# A nanobody against an Amylolactobacillus eL8-family protein

The target was the ribosomal protein eL8/eL30/eS12/Gadd45 domain-containing protein from Amylolactobacillus.

Target sequence: MIDNKQKVLNLLGLAQKAGKVISGTEMVAHAIQGKTVNLVLLASDSSENTIKEFAFLSDKFQIQLVSTFSSQEISDALGKKRKVVAVQDRGFSRAMLDKLNKECD

Starting nanobody, numbered sequentially rather than by an antibody scheme: QVQLVESGGGLVQAGGSLRLSCAASGFTSSVLIMAWYRQAPGKEREWVAAIFVSDDSTKYADSVKGRFTISRDNAKNTVYLQMNSLKPEDTAVYYCYVNANGMYWGQGTQVTVSA

A model of the two together, with the target as the first chain:
Amino acid sequence: MIDNKQKVLNLLGLAQKAGKVISGTEMVAHAIQGKTVNLVLLASDSSENTIKEFAFLSDKFQIQLVSTFSSQEISDALGKKRKVVAVQDRGFSRAMLDKLNKECD
Amino acid sequence: QVQLVESGGGLVQAGGSLRLSCAASGFTSSVLIMAWYRQAPGKEREWVAAIFVSDDSTKYADSVKGRFTISRDNAKNTVYLQMNSLKPEDTAVYYCYVNANGMYWGQGTQVTVSA
Repeated sequence: MIDNKQKVLNLLGLAQKAGKVISGTEMVAHAIQGKTVNLVLLASDSSENTIKEFAFLSDKFQIQLVSTFSSQEISDALGKKRKVVAVQDRGFSRAMLDKLNKECD
Repeated sequence: QVQLVESGGGLVQAGGSLRLSCAASGFTSSVLIMAWYRQAPGKEREWVAAIFVSDDSTKYADSVKGRFTISRDNAKNTVYLQMNSLKPEDTAVYYCYVNANGMYWGQGTQVTVSA
């Protein structure tokens, strides 16, 4: 049985294949400020300054931020080295958030 | 089980001061941000101030800089908003907000500033 964290990572991979994922610190920060993304995934092993920067931005612009996954987990799901990514799709974002709210280990 | 309880709202004359409190409890994830928002009648909710819990760094909306101070109690998850030099334009329902791998909102407390 695939746990809910792995289901979220699988959905992230599908969102990328659908062209609905952007990545990179600068690109994601701009998208938050423009309110063009629905969900930000920030690697849990990011630096304290990076976490702080994105926490303030996501708060100010009311964009959902989660830091549940390590950079390795995010990178494995996308097939590319990534620490900061965002989902530009309400359907994918809602499905991912629903599974995070039902997380069981 | 997550609870955000605001207090300290009320009626005050222009130029006066109020201090809002928000007691946060029941979180299973680390709190990243505690913040205050406000919503005036007929307007969209707007961000007022935020504090990053790890180092108490703060940020403010331009409309309140120099008049409002956000702070928190280091021993517990309680956030404060000291509001000085209040103006009628500050009249709104003030909402506590917490980011802890999720977005959590309080019920709001009314602040009314009379001319």

All structures and binding outcomes here were predicted by computation, and none came from an assay.

## The CDR loops and the ends of the binding site

The first design combined Ile33→Phe and Asp55→Arg, and the predicted verdict was a greatly impaired binder. It could not be placed reliably on the target. In the parent, here the starting nanobody, CDR1's Ile33 lay against target Ala55, Phe56 and Asp59, while CDR2's Asp55 formed a salt bridge with target Lys52. A ring may have crowded the first site, and arginine may have repelled the lysine.

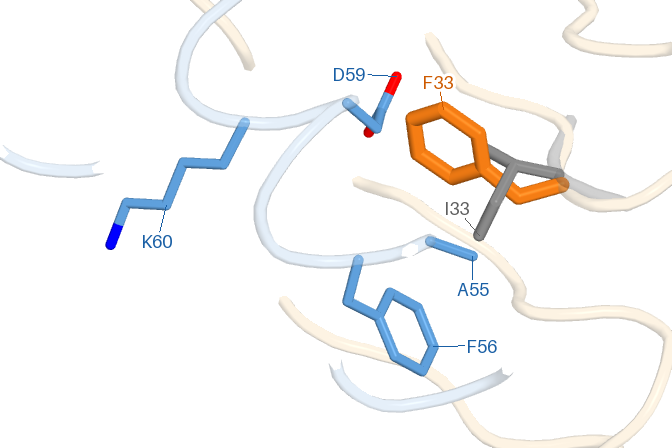
Ile33→Phe on the parent's pose near target Ala55, Phe56 and Asp59, with the old side chain gray, the new one orange and target residues blue. These views use one predicted model apiece and draw its polar contacts as dashes; some don't hold up in repeat predictions, and the text doesn't count them.

The predicted affinity conferred by Thr58→Ala and Asn101→Leu far exceeded the parent's. Binder position 58 only grazed target Phe56 before and after. In CDR3, Asn101 had hydrogen-bonded to the backbone of target Ser67, whereas leucine rested against target Leu100 and Cys104, plausibly burying nonpolar surface. Binder Tyr37 and Asn99 also gained hydrogen bonds. Neither mutation was tested alone, and both were carried forward.

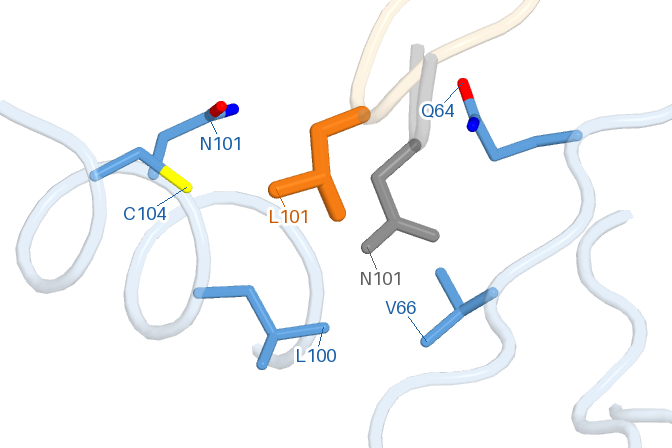
Asn101→Leu near target Leu100 and Cys104, with the old binder laid onto the new pose.

With Lys59→Ile, Leu101→Ser and Gly102→Gln, modelled binding fell far short of the parent's. No dependable pose emerged. Binder Lys59 had lain against target Phe56, and Gly102 had made a backbone hydrogen bond to target Gln64. Serine was probably too small and polar to replace Leu101 against the target's C-terminal end.

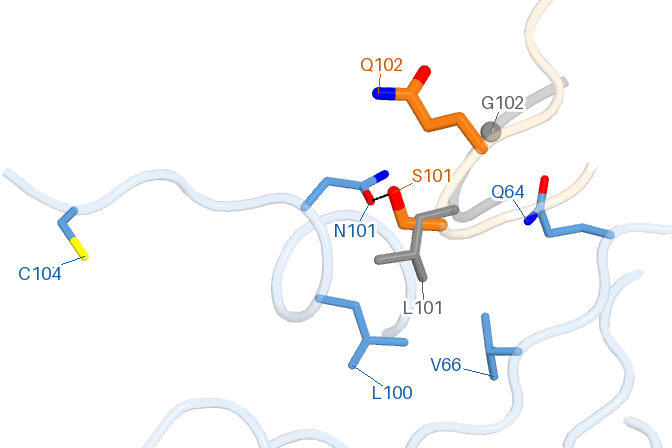
Leu101→Ser and Gly102→Gln near target Gln64, Leu100 and Cys104.

What Ile51→Val, Ser54→Lys and Gly102→Arg did was boost predicted binding. Binder position 51 stayed marginal to target Phe56. Lys54 gave up serine's hydrogen bond to target Glu48, and Arg102 only brushed target Gln64 and Asn101. Binder Leu101 now made the backbone bond to Gln64, and Thr28 gained a bond to the backbone of target Cys104. These shifts may have mattered more than the new side chains. This design became the parent.

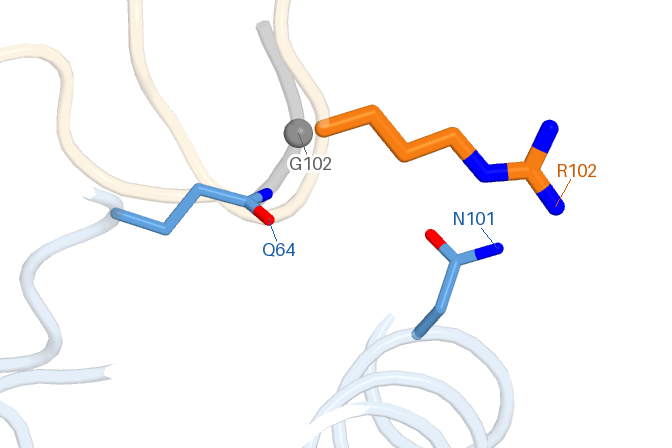
Gly102→Arg beside target Gln64 and Asn101.

## CDR1 and the helix around target Ala55

For Ile33→Phe, Lys59→Arg and Asn99→Ala, computed binding was much weaker than the parent's. The complex could not be modelled with confidence. Alanine removed the binder side chain that had bonded to the backbone of target Ile63, and arginine changed the group facing target Phe56. Phenylalanine at 33 again accompanied a lost pose, suggesting limited room, though it was never isolated.

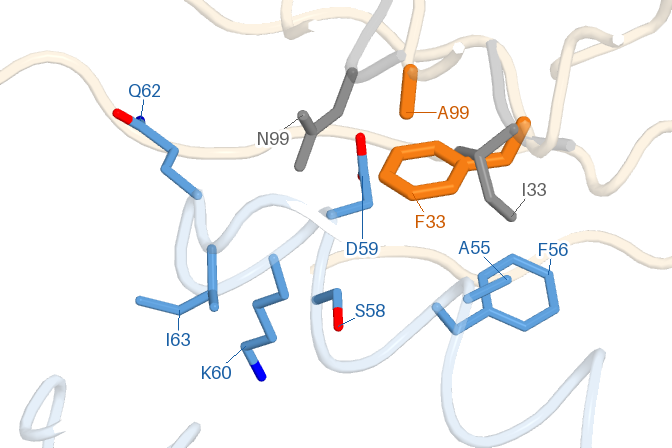
Ile33→Phe and Asn99→Ala on the parent's pose near target Phe56, Asp59 and Ile63.

Applied together, Thr28→Asn, Ser29→Ala and Ile33→Val were predicted to be about neutral for binding. Asn28 kept the bond to the backbone of target Cys104, while Ala29 lost a faint contact with that residue. Valine reached target Ala55, Phe56 and Asp59 just as isoleucine had, so a smaller branched side chain apparently sufficed. The parent was retained.

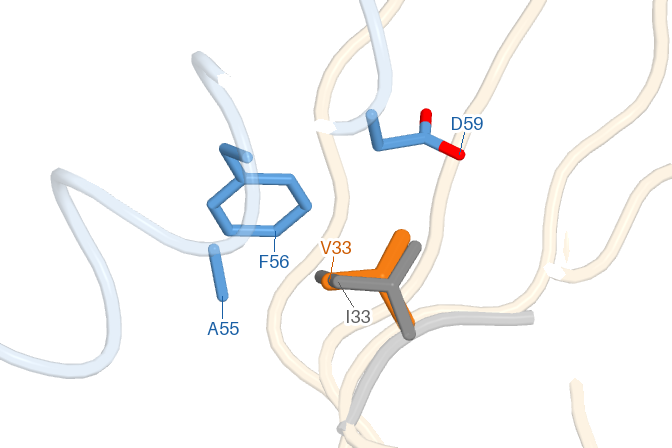
Ile33→Val against target Ala55, Phe56 and Asp59.

The predicted verdict on Leu32→Asn with Asp55→Ala was a severely impaired binder. Its placement was uncertain. Binder Leu32 had covered target Ala55, a nonpolar spot likely to suit an amide poorly, and alanine could not replace the salt bridge to target Lys52. Either loss could have been responsible.

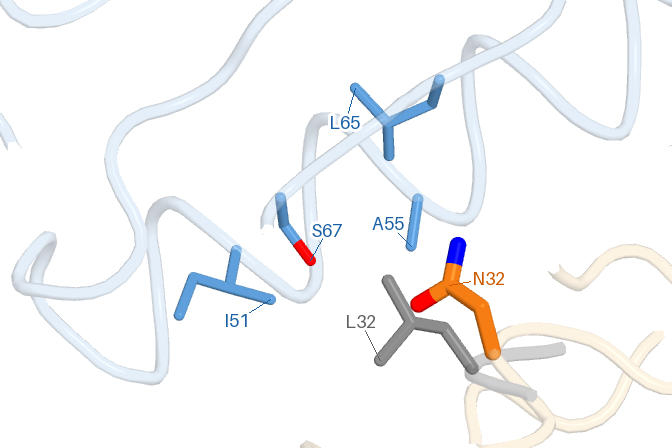
Leu32→Asn on the parent's pose near target Ile51 and Ala55.

The affinity expected from Ala35→Gly, Lys54→Phe and Tyr97→Phe trailed the parent's by a wide margin. Gly35 lost a slight contact with target Asp59, Phe54 skimmed target Glu48, and Phe97 still met Asp59. Binder Thr28 lost its bond to target Cys104. These modest changes did not explain so large a drop.

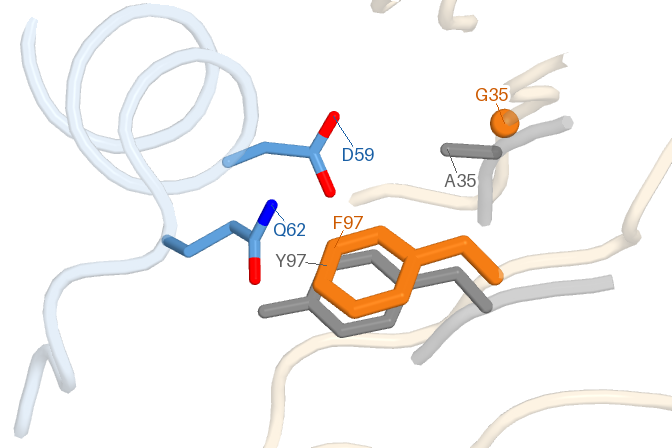
Tyr97→Phe and Ala35→Gly near target Asp59 and Gln62.

## CDR2 and target Phe56

The design with Lys54→Asn, Lys59→Ile and Arg102→His badly underperformed the parent in predicted binding. It had no trustworthy pose. Binder Lys54 and Arg102 had been peripheral, which pointed tentatively to position 59. Lysine's long, flexible chain may have fitted along target Phe56 in a way that branched isoleucine could not.

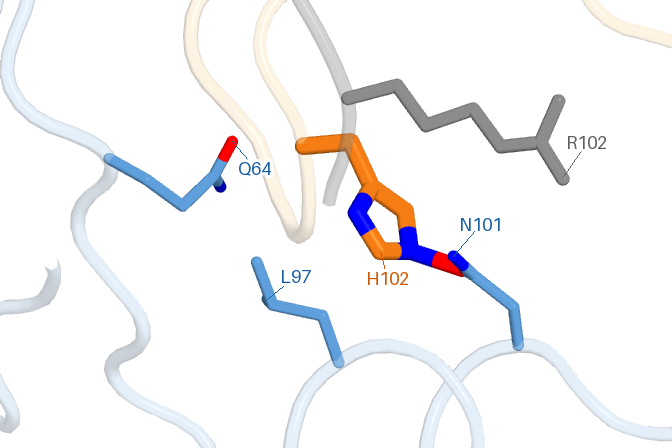
Arg102→His near target Gln64, Leu97 and Asn101.

Ser29→Lys, Phe52→Trp and Lys59→Tyr sharply reduced predicted binding. The binder's position was left unresolved. Its Ser29 had hardly reached the target, but Phe52 had nestled among target Glu48, Ile51, Lys52, Ala55 and Phe56. Tryptophan may have overfilled that site, especially with another ring added beside Phe56.

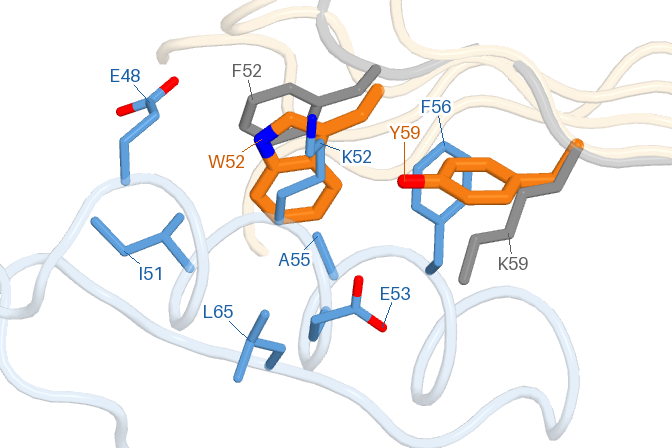
Phe52→Trp and Lys59→Tyr on the parent's pose near target Ile51, Lys52, Ala55 and Phe56.

With Asp55→Tyr, Asn99→Leu and Leu101→Lys, modelled binding was far weaker than the parent's. No convincing complex formed in the model. The mutations removed the charge paired with target Lys52, removed the amide bonded to target Ile63, and put a charge where leucine had met target Leu100. Each was a plausible mismatch.

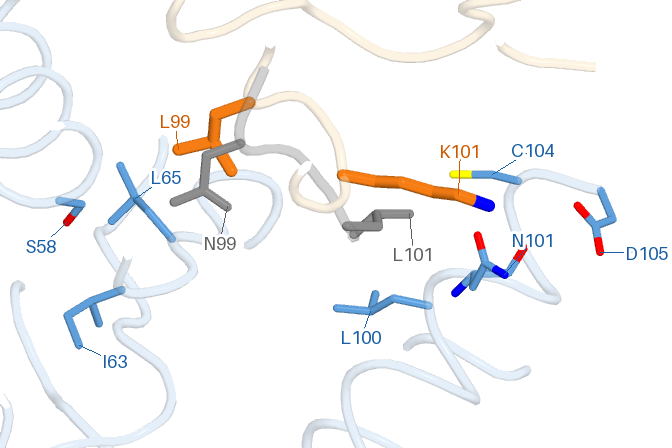
Leu101→Lys and Asn99→Leu on the parent's pose near target Ile63, Leu100 and Cys104.

Ala50→Phe, Val51→Leu and Lys59→Phe were predicted to be highly detrimental to binding. The pose was again unreliable. All three binder positions had bordered target Phe56, with Val51 only just in reach. Aromatic rings can stack favorably, but this site probably lacked space for the added bulk.

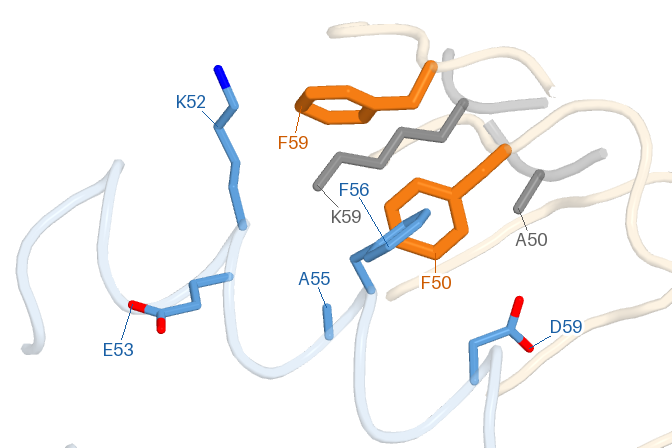
Ala50→Phe and Lys59→Phe near target Lys52, Phe56 and Asp59.

## CDR3 and the stretch from target Asp59 to Leu65

For Ser29→Gly with Tyr97→Arg, the predicted verdict was an impaired binder. Gly29 lost a slight contact with target Cys104. Where tyrosine had leaned on target Asp59, arginine made a salt bridge and a hydrogen bond to its backbone. However, binder Thr28, Tyr37 and Ser57 all lost hydrogen bonds, suggesting that the new pairing came at a cost elsewhere.

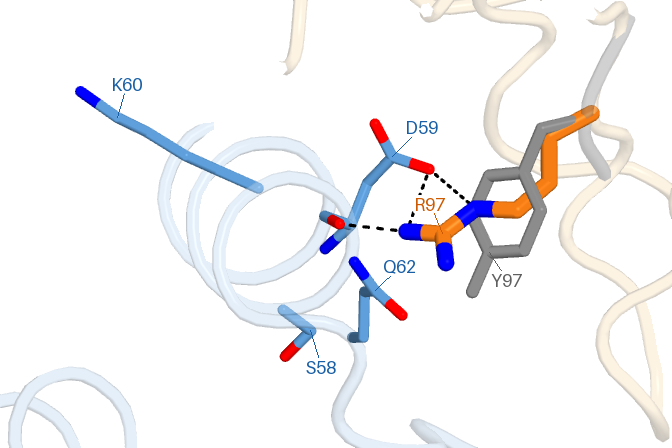
Tyr97→Arg near target Asp59, Lys60 and Gln62.

The computed affinity conferred by Thr28→Ile, Asn99→Gln and Ala100→His exceeded the parent's. Neither Ile28 nor His100 held a steady target contact, so the Cys104 bond disappeared, as did binder Leu101's bond to target Gln64. Gln99 kept the bond to the backbone of target Ile63 and added one to that of Leu65. Its longer reach was a plausible, though unisolated, source of the gain. All three mutations were carried forward.

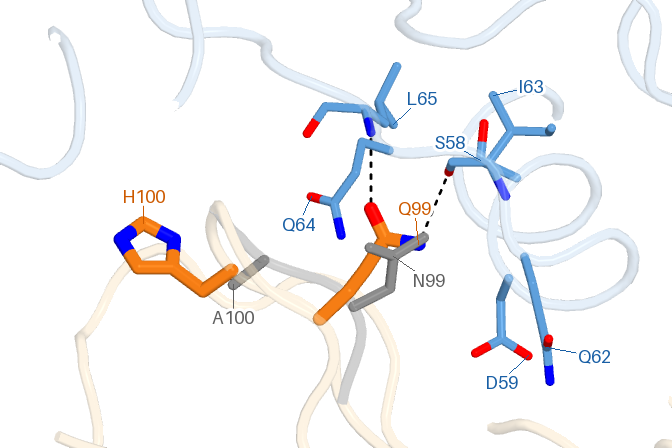
Asn99→Gln and Ala100→His near target Ile63, Gln64 and Leu65.

With Asp55→Thr, Leu101→Gln and Met103→Leu, predicted binding lagged far behind the parent's. No pose could be trusted. Threonine removed the charge facing target Lys52, and glutamine brought a polar tip toward target Leu100. Binder Met103 had stretched along target Gln62, Ile63 and Gln64, which a branched leucine may have followed less easily.

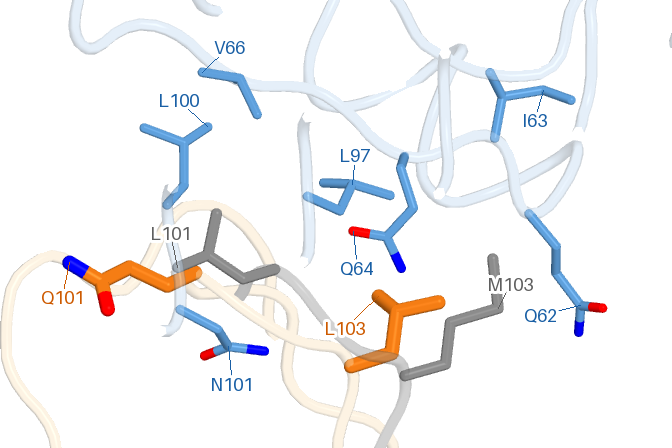
Leu101→Gln and Met103→Leu on the parent's pose near target Gln62, Gln64 and Leu100.

Ala50→Ser, Ser57→Gly and Tyr97→Ser reduced modelled binding. Ser50 stayed against target Phe56 and gained a hydrogen bond to target Asp59, but framework Trp47 lost its own bond to that aspartate. Binder position 57 remained marginal, and Ser97 no longer held any target contact. The new bond apparently did not repay these losses.

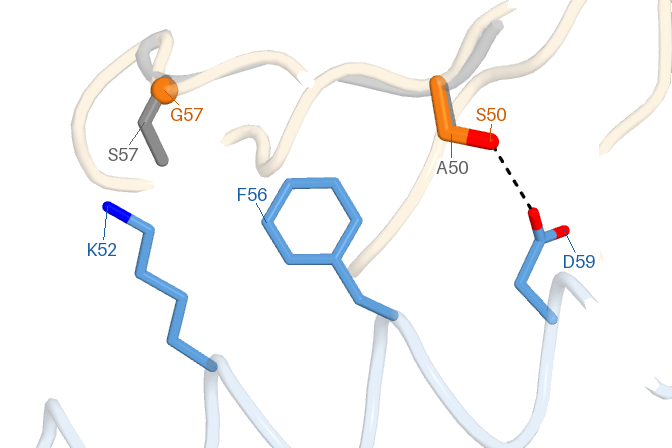
Ala50→Ser and Ser57→Gly near target Lys52, Phe56 and Asp59.

For Asp55→Lys, Tyr97→Trp and Arg102→Lys, binding was expected to be much weaker than the parent's. The model gave no secure placement. The exchange at binder position 102 was conservative and peripheral. More likely, lysine at 55 repelled target Lys52, or tryptophan crowded target Asp59.

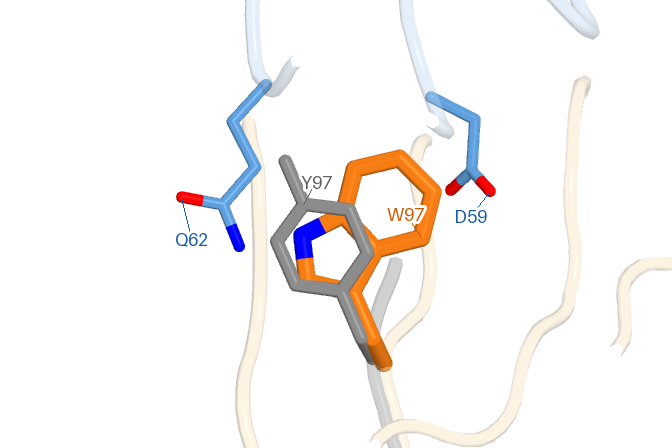
Tyr97→Trp on the parent's pose near target Asp59 and Gln62.

Lys54→Ser, Leu101→Asn and Met103→Arg were predicted to be strongly detrimental to binding. Each new binder residue made a hydrogen bond: Ser54 to target Glu48, Asn101 to the backbone of target Leu100, and Arg103 to that of target Gln62. Yet methionine's broad contact with the loop was gone, as was binder Trp47's bond to target Asp59. Polar bonds seemed a poor substitute for nonpolar fit here.

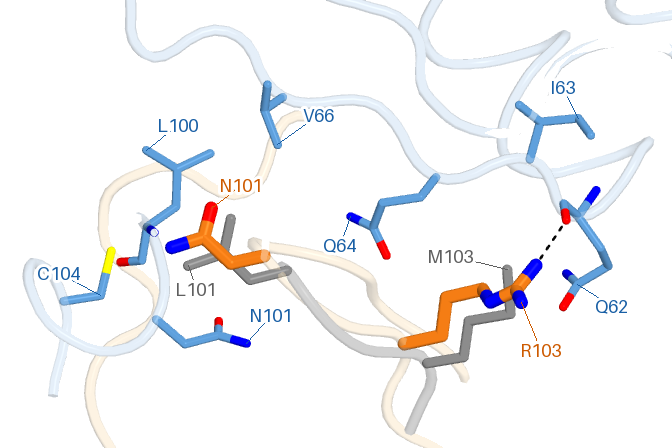
Leu101→Asn and Met103→Arg near target Gln62, Gln64 and Leu100.

## The whole interface

The best design carried Thr28→Ile, Ile51→Val, Ser54→Lys, Thr58→Ala, Asn99→Gln, Ala100→His, Asn101→Leu and Gly102→Arg. Its interface was modelled confidently, and its predicted binding was far better than the starting nanobody's.

Final sequence: QVQLVESGGGLVQAGGSLRLSCAASGFISSVLIMAWYRQAPGKEREWVAAVFVKDDSAKYADSVKGRFTISRDNAKNTVYLQMNSLKPEDTAVYYCYVQHLRMYWGQGTQVTVSA

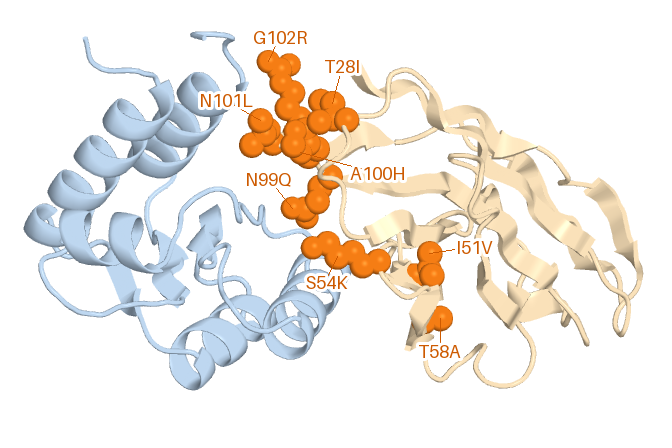
The final complex, with the target pale blue, the binder pale orange and side chains that differ from the start shown as orange spheres.

Because mutations always came in groups, the preferences at single positions remained inferences. Along the target helix from Glu48 to Lys60, the predictions favored a close nonpolar fit from binder Leu32, Ile33 or Val33, a small Ala50, and Phe52. They also favored binder Asp55 opposite target Lys52, and binder Lys59 along target Phe56. Every design replacing either residue lost its pose. Around target Asp59, the favored arrangement kept binder Tyr97 and the hydrogen bonds from framework Tyr37 and Trp47.

In CDR3, the predictions favored an amide at 99, with glutamine in the best design, to bond to the backbone of target Ile63 and Leu65. They also favored leucine at 101 against target Leu100, and methionine at 103 along target Gln62 to Gln64. They disfavored larger rings at binder positions 33, 50 and 52, polar residues at 101, and new hydrogen bonds or salt bridges gained at the expense of these core contacts.